# Substitutions in a minibinder against a lev-9-like protein

The target is protein lev-9-like isoform X1 from *Dysidea avara*, possibly a single domain of it.

Target sequence: MPSKPPPCKPITCRPFEPIANGRIEVTGLMYASVAHFTCDPGYYITGSAVRSCDTDGEWNGIEGVCKQLCDERQNIPNAVVTIKP

Starting minibinder: SERELREIIRMLRRIAREEGNERARRFIEKHADFLFRVFLEHYRNIMLAKKRGDREGMEEALRKMAEVMAIIFRPRGLDDEEKFLNYLRRFFQ

The predicted pose of the binder on its target:
Amino acid sequence: MPSKPPPCKPITCRPFEPIANGRIEVTGLMYASVAHFTCDPGYYITGSAVRSCDTDGEWNGIEGVCKQLCDERQNIPNAVVTIKP
Amino acid sequence: SERELREIIRMLRRIAREEGNERARRFIEKHADFLFRVFLEHYRNIMLAKKRGDREGMEEALRKMAEVMAIIFRPRGLDDEEKFLNYLRRFFQ
Repeated sequence: MPSKPPPCKPITCRPFEPIANGRIEVTGLMYASVAHFTCDPGYYITGSAVRSCDTDGEWNGIEGVCKQLCDERQNIPNAVVTIKP
Repeated sequence: SERELREIIRMLRRIAREEGNERARRFIEKHADFLFRVFLEHYRNIMLAKKRGDREGMEEALRKMAEVMAIIFRPRGLDDEEKFLNYLRRFFQ
């Protein structure tokens, strides 16, 4: 008599692509793992700051990008290149 | 301050225990350093918005932190984020 079927496949989510102007910290890729999105200084995340691996194998939340913060006024003139030592 | 962030994490542990959410309890226990770093990032954004008197910015920053808190306890309850947001509104009042 066969003892048991093969083990169930664990729920996994696909890894994130690297995010420009930021980084992603994940606790894993299995169910209930959490991903946290951190943007470089001067940028903000447009989607969810955290997403978790849900039972459907998809990261919940809203996908976003690190977008550059806009000043209240756009007072930056044409770019000037400064050479540093 | 770090004390405030530790208090928040301690509160999350208590809620996980009270709700019998073993997955959340284990997550908090295993990933405390991760959570501290994450909450610190959002804490900075909350304090910056508060200092500027930016009401919309503060609300957004509070909601981002509440989102992190809620995701630990998911996938249940569409209102989990709102519960944590109310707690944070009082905490950072």

All structures and outcomes here are predicted by computation, and none has been measured experimentally.

## Candidate 1: p.Val38Ala, p.Glu67Ala

In the starting binder, Val38 (helix 2) rests against target His36, and Glu67 (helix 3) against target Val50. With alanine at both positions, predicted binding is weaker, so the start remains the working design. No reliable pose emerges. The shorter side chains may leave these strand residues less covered.

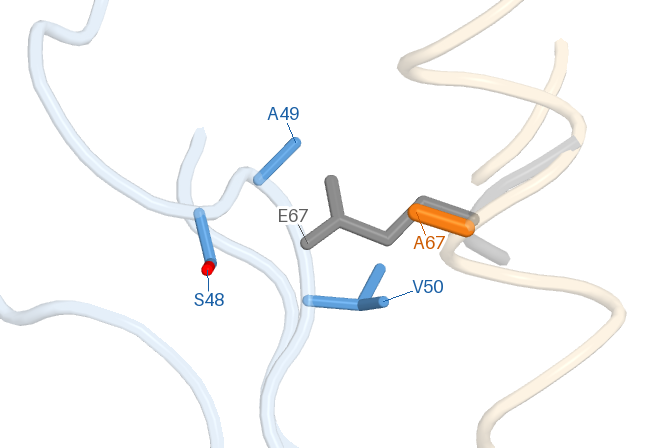
Binder p.Glu67Ala overlaid on the earlier pose near target Ser48, Ala49 and Val50, with the old side chain gray, the new one orange and target residues blue. Only one of the repeated predictions is pictured each time, with dashes for its possible hydrogen bonds; the discussion ignores those that don't recur across predictions.

## Candidate 2: p.Arg37Glu, p.Arg74Met

Binder Arg37 (helix 2) forms a salt bridge with target Glu25, while Arg74 (helix 3) grazes target Tyr31 and Thr55. The candidate underperforms in silico and is dropped. Its placement is uncertain. Glu37 would plausibly repel target Glu25, although Met74 may contribute too.

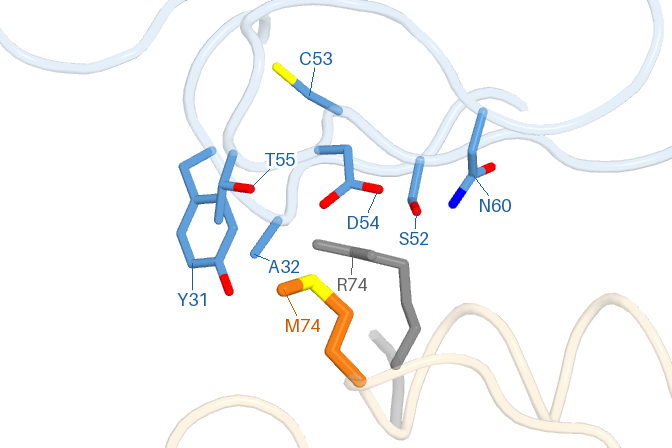
Binder p.Arg74Met overlaid on the earlier pose near target Tyr31, Asp54 and Thr55.

## Candidate 3: p.His31Asn, p.Arg55Glu

Binder His31 (helix 2) touches target Thr27, and Arg55 (helix 3) has no lasting target contact. Predicted affinity is much higher, and this becomes the working design.

Asn31 still meets target Thr27, but the binder shifts. Its Ile72 now reaches target Val34 and its Pro75 lies against target Tyr31 and Ala32, while its Ile71 loosens from target Ser52. The added nonpolar contact may explain the gain, but neither substitution can be credited alone.

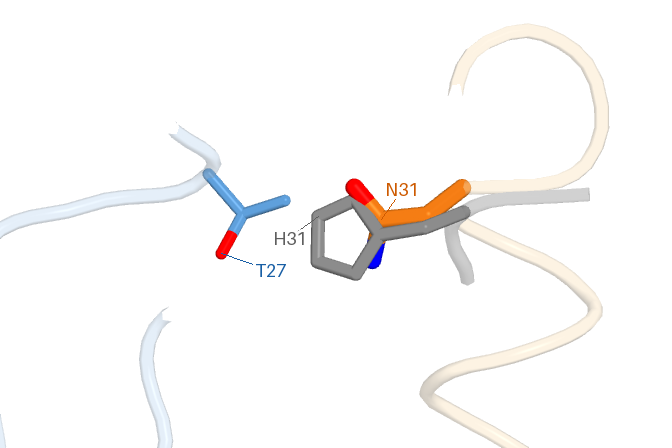
Binder p.His31Asn beside target Thr27.

## Candidate 4: p.Phe27Lys, p.Ile71Val

Binder Phe27 (helix 2) covers target Thr27 and Val34, and Ile71 (helix 3) now only brushes target Val50, Ser52 and Asn60. The pair is far inferior by the score and is discarded.

In a shifted pose, Lys27 forms a salt bridge with target Asp54 and a hydrogen bond with Ser52, and Val71 touches target Val50 and Arg51. Binder Arg23 and Asn31 also gain polar bonds, but Ile72 and Pro75 lose their recently acquired contacts. The polar bonds apparently cannot replace that nonpolar coverage.

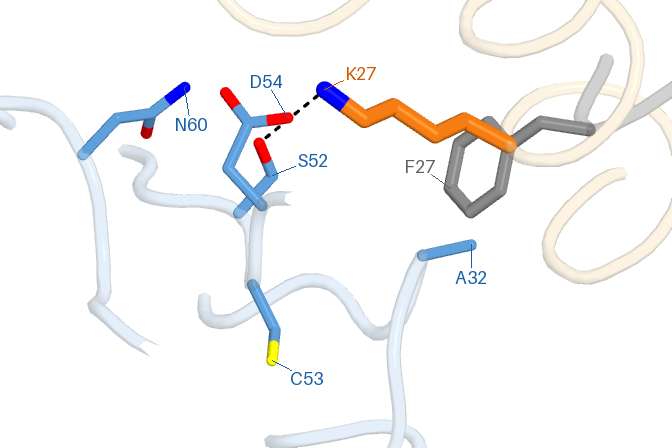
Binder p.Phe27Lys near target Ala32, Ser52 and Asp54, with the old binder overlaid on the new pose.

## Candidate 5: p.Glu2Arg, p.Arg76Phe

Binder Glu2 (helix 1) makes no persistent target contact. Loop residue Arg76 touches target Ala32 and hydrogen-bonds to its backbone. The substitutions are predicted to strengthen binding, and both are kept.

Phe76 stays against target Ala32 without the hydrogen bond. Binder Val38 gains target Val50, and binder Arg74 settles against target Asp54 and Asn60. A phenyl ring may suit the small, nonpolar alanine, though an effect of the charge reversal at position 2 cannot be excluded.

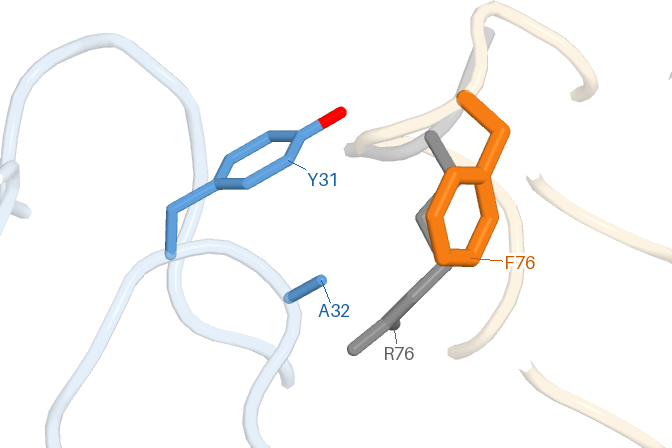
Binder p.Arg76Phe near target Tyr31 and Ala32, with the old binder overlaid on the new pose.

## Candidate 6: p.Arg74Lys, p.Pro75Ile

Binder Arg74 has a salt bridge to target Asp54 and touches Asn60. Loop residue Pro75 contacts target Tyr31, Ala32, Ser52 and Asp54, with a backbone hydrogen bond to Tyr31. Predicted binding is much weaker, and the working design stands.

Ile75 retains proline's contacts. Lys74 keeps only the salt bridge, and binder Ile71 loses target Arg51. These modest changes explain little, but proline's rigidity or arginine's broad guanidinium group may matter.

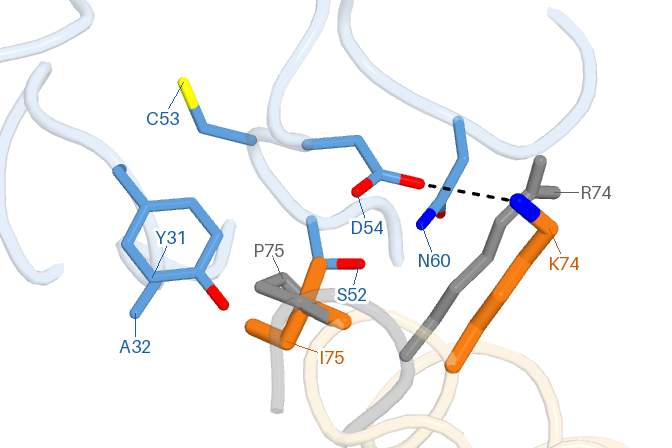
Binder p.Arg74Lys and p.Pro75Ile near target Tyr31, Asp54 and Asn60.

## Candidate 7: p.Phe34Tyr, p.Ile72Met

Binder Phe34 (helix 2) spans target Glu25, Thr27, Val34, Ala35 and His36, while Ile72 (helix 3) sits against target Val34 and Val50. The candidate underperforms badly in silico and is set aside. There is no dependable pose. An added hydroxyl or a longer, flexible chain may disturb a close fit against the target's strands.

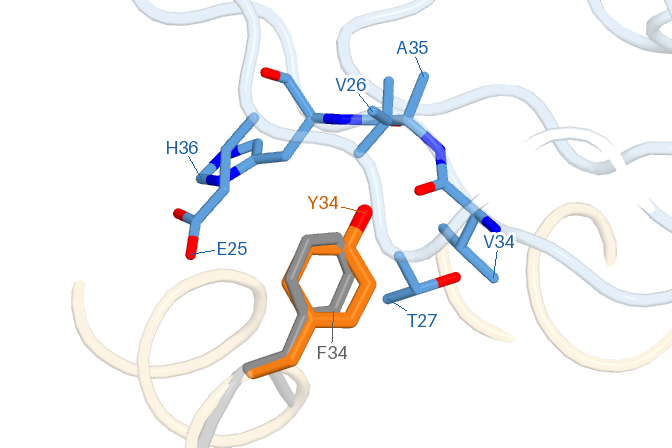
Binder p.Phe34Tyr overlaid on the earlier pose near target Glu25, Thr27, Val34 and His36.

## Candidate 8: p.Pro75Ala, p.Phe76Met

Binder Pro75 lies among target Tyr31, Ala32, Ser52 and Asp54, and Phe76 adjoins target Ala32. Predicted affinity is lower, so neither substitution is retained.

Ala75 touches only target Tyr31 and Ala32, without the hydrogen bond, and Met76 finds no stable partner. The contacts that binder Val38 and Arg74 gained in candidate 5 disappear. A more flexible loop may seat the binder less well.

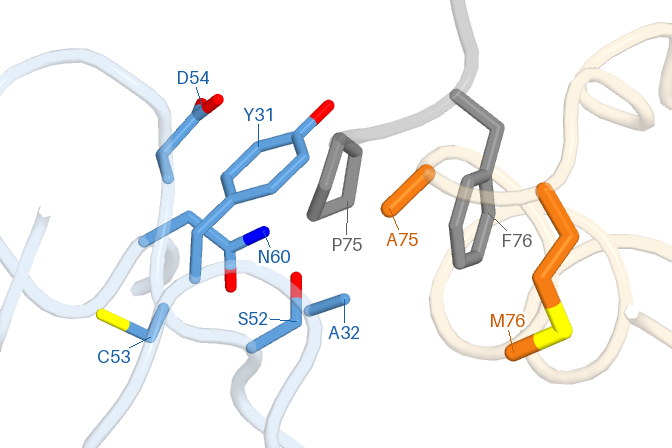
Binder p.Pro75Ala and p.Phe76Met near target Tyr31, Ala32 and Ser52.

## Candidate 9: p.Val38His, p.Ile71Asn

Binder Val38 meets target His36 and Val50. Ile71 leans on target Val50 and Arg51, with a backbone hydrogen bond to Ser52. This pair is predicted to weaken binding greatly and is dropped. The binder cannot be placed confidently. Polar side chains are probably poor partners for target Val50.

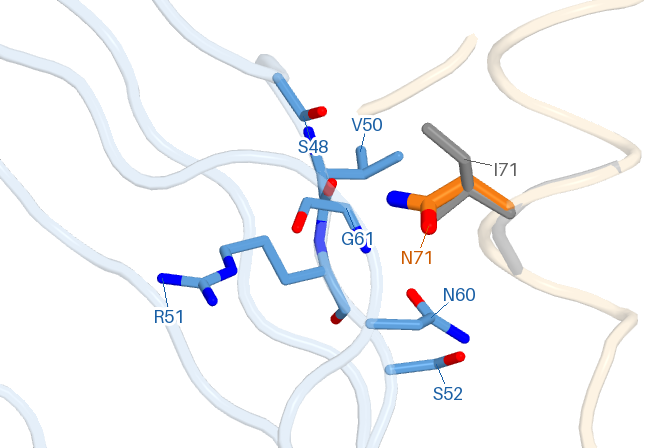
Binder p.Ile71Asn overlaid on the earlier pose near target Val50, Arg51 and Ser52.

## Candidate 10: p.Val68Thr, p.Met69Leu

In helix 3, binder Val68 touches target Val50, while Met69 has no regular target partner. The candidate is superior by the score and becomes the working design.

Thr68, similar to valine in shape, keeps that contact, and Leu69 gains none. Binder Arg74 fits less closely against target Asp54 but retains the salt bridge. The contacts do not explain the improvement.

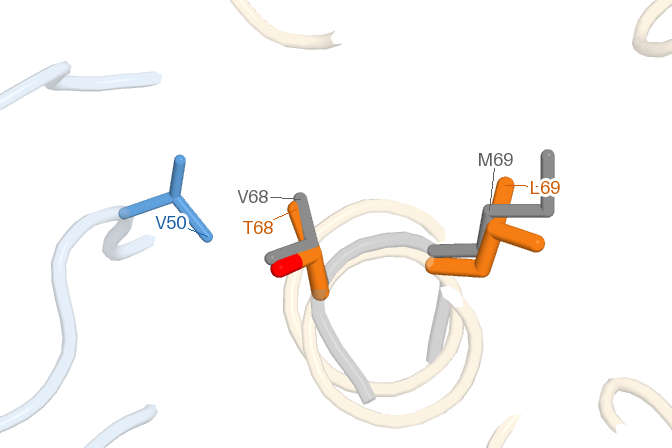
Binder p.Val68Thr and p.Met69Leu with target Val50.

## Candidate 11: p.Val38Ala, p.Ile71Pro

Binder Val38 contacts target His36 and Val50, and Ile71 now reaches target Asn60 as well as Val50, Arg51 and Ser52. Predicted affinity is far lower, leaving the working design unchanged. No trustworthy pose is found. Proline may distort helix 3, while alanine removes nonpolar bulk.

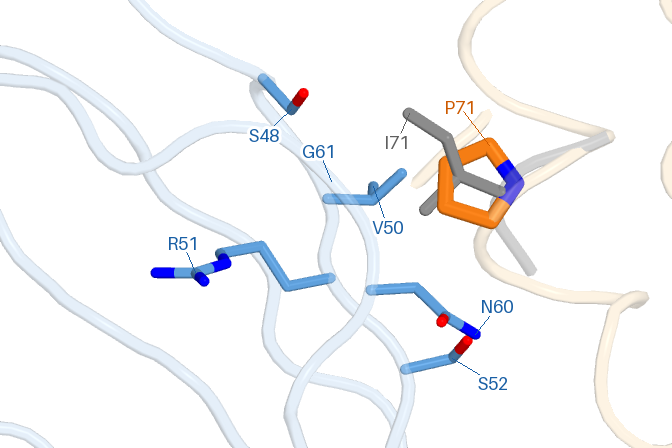
Binder p.Ile71Pro overlaid on the earlier pose near target Val50, Arg51 and Asn60.

## Candidate 12: p.Arg74His, p.Pro75Arg

Binder Arg74 pairs with target Asp54 and touches Asn60, while Pro75 nestles against target Tyr31, Ala32 and Ser52. By the score, the candidate is markedly inferior, and it is not kept.

His74 offers target Asp54 a hydrogen bond in place of the salt bridge. Arg75 touches target Tyr31 and Ala32 but lacks the backbone hydrogen bond. Binder Arg23 loses its hydrogen bond to target Tyr31, and binder Val38 leaves target Val50. Lost charge pairing and a looser loop could both contribute.

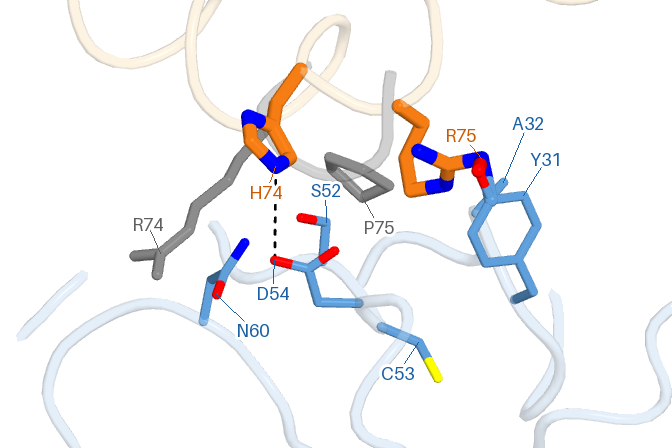
Binder p.Arg74His and p.Pro75Arg near target Tyr31, Ala32 and Asp54.

## Candidate 13: p.Met58Leu, p.Phe76His

Binder Met58 (helix 3) has no sustained target contact, and Phe76 rests on target Ala32. Predicted binding is far weaker, so both substitutions are discarded. Leu58 gains no contact, and His76 only skims target Tyr31 and Ala32. The smaller, more polar ring may cover the alanine poorly, or Leu58 may alter the binder's own packing.

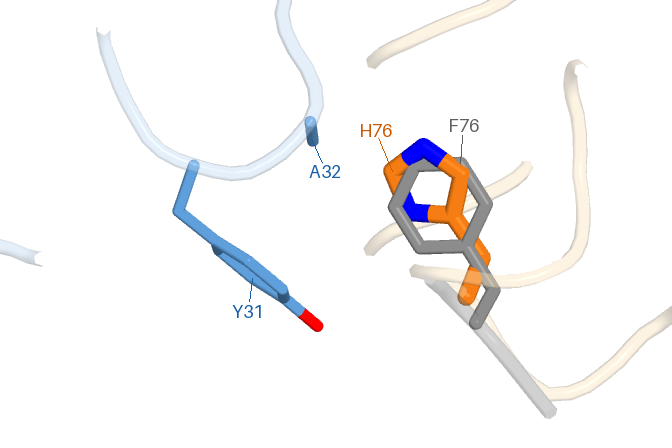
Binder p.Phe76His near target Tyr31 and Ala32.

## Candidate 14: p.Val38Thr, p.Ile71Thr

Binder Val38 and Ile71 both touch target Val50, with target His36 and Arg51 among their respective other partners. In silico, the candidate underperforms by a wide margin and is dropped. Its pose is unresolved. Threonine preserves beta branching, so added polarity or lost bulk at position 71 is the likelier cause.

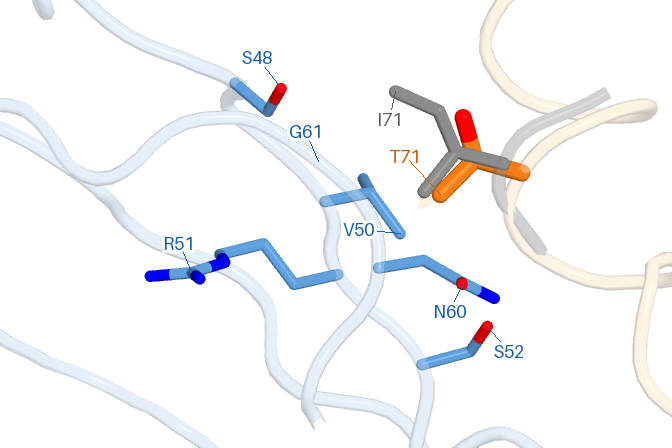
Binder p.Ile71Thr near target Val50, Arg51 and Ser52.

## Candidate 15: p.Phe34Asn, p.Arg37Lys

Binder Phe34 covers target Glu25, Thr27, Val34 and His36, and Arg37 forms its salt bridge with target Glu25. The substitutions are predicted to weaken binding sharply, and the working design stays. No convincing pose results. Lysine keeps the positive charge, which makes the missing ring a plausible cause, though it is not tested alone.

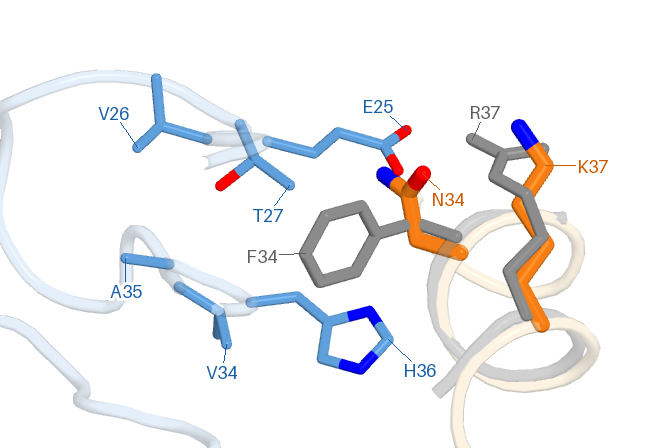
Binder p.Phe34Asn and p.Arg37Lys overlaid on the earlier pose near target Glu25, Val34 and His36.

## Candidate 16: p.Ile71Val, p.Phe76Trp

Binder Ile71 lies against target Val50, Arg51 and Asn60, and Phe76 against target Ala32. Predicted affinity is much lower, and the pair is not carried forward.

Val71 no longer reaches target Asn60, while Trp76 still touches target Ala32. Binder Arg23 loses its hydrogen bond to target Tyr31, and binder Val38 loses target Val50. Both replacements are hydrophobic, which suggests that size and shape also matter.

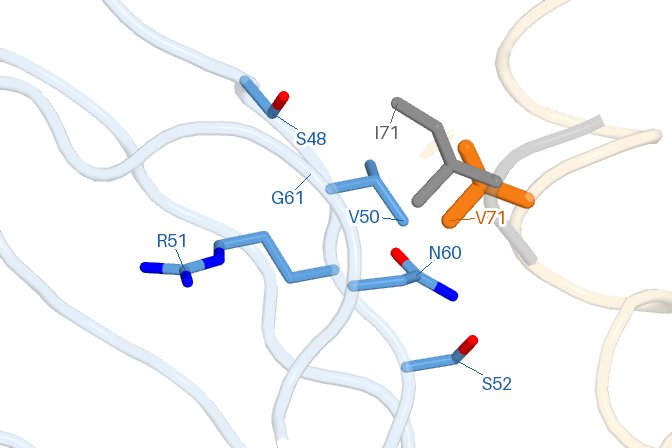
Binder p.Ile71Val near target Val50, Arg51 and Asn60.

## The final design

The best design is candidate 10, carrying p.Glu2Arg, p.His31Asn, p.Arg55Glu, p.Val68Thr, p.Met69Leu and p.Arg76Phe. It far outperforms the start in silico, and its interface is predicted with confidence.

Final sequence: SRRELREIIRMLRRIAREEGNERARRFIEKNADFLFRVFLEHYRNIMLAKKRGDEEGMEEALRKMAETLAIIFRPFGLDDEEKFLNYLRRFFQ

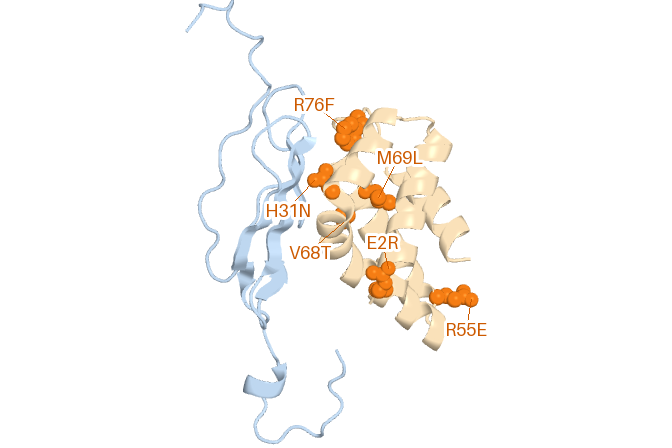
The final complex, with the target pale blue, the binder pale orange and side chains that differ from the start as orange spheres.

## What this target wants from a binder

The predictions favor closely fitted nonpolar coverage of the target's strands: binder Phe27, Phe34 and Ile72 over target Val34, and binder Val38, Ile71 and Ile72 around target Val50, where Thr68 is also accommodated. In the binder's loop, they favor rigid Pro75 against target Tyr31 and Ala32, followed by phenylalanine at 76. Binder Arg37 and Arg74 add salt bridges to target Glu25 and Asp54, respectively, and binder Arg23 hydrogen-bonds to target Tyr31.

Substitutions came in pairs, so single-position preferences are inferences. With that caution, the predictions argue against smaller or polar residues at binder positions 38 and 71, proline at 71, replacing Phe34, Pro75, Arg37 or Arg74, and exchanging Phe76 for methionine, histidine or tryptophan. They also disfavor giving up nonpolar coverage for extra polar bonds.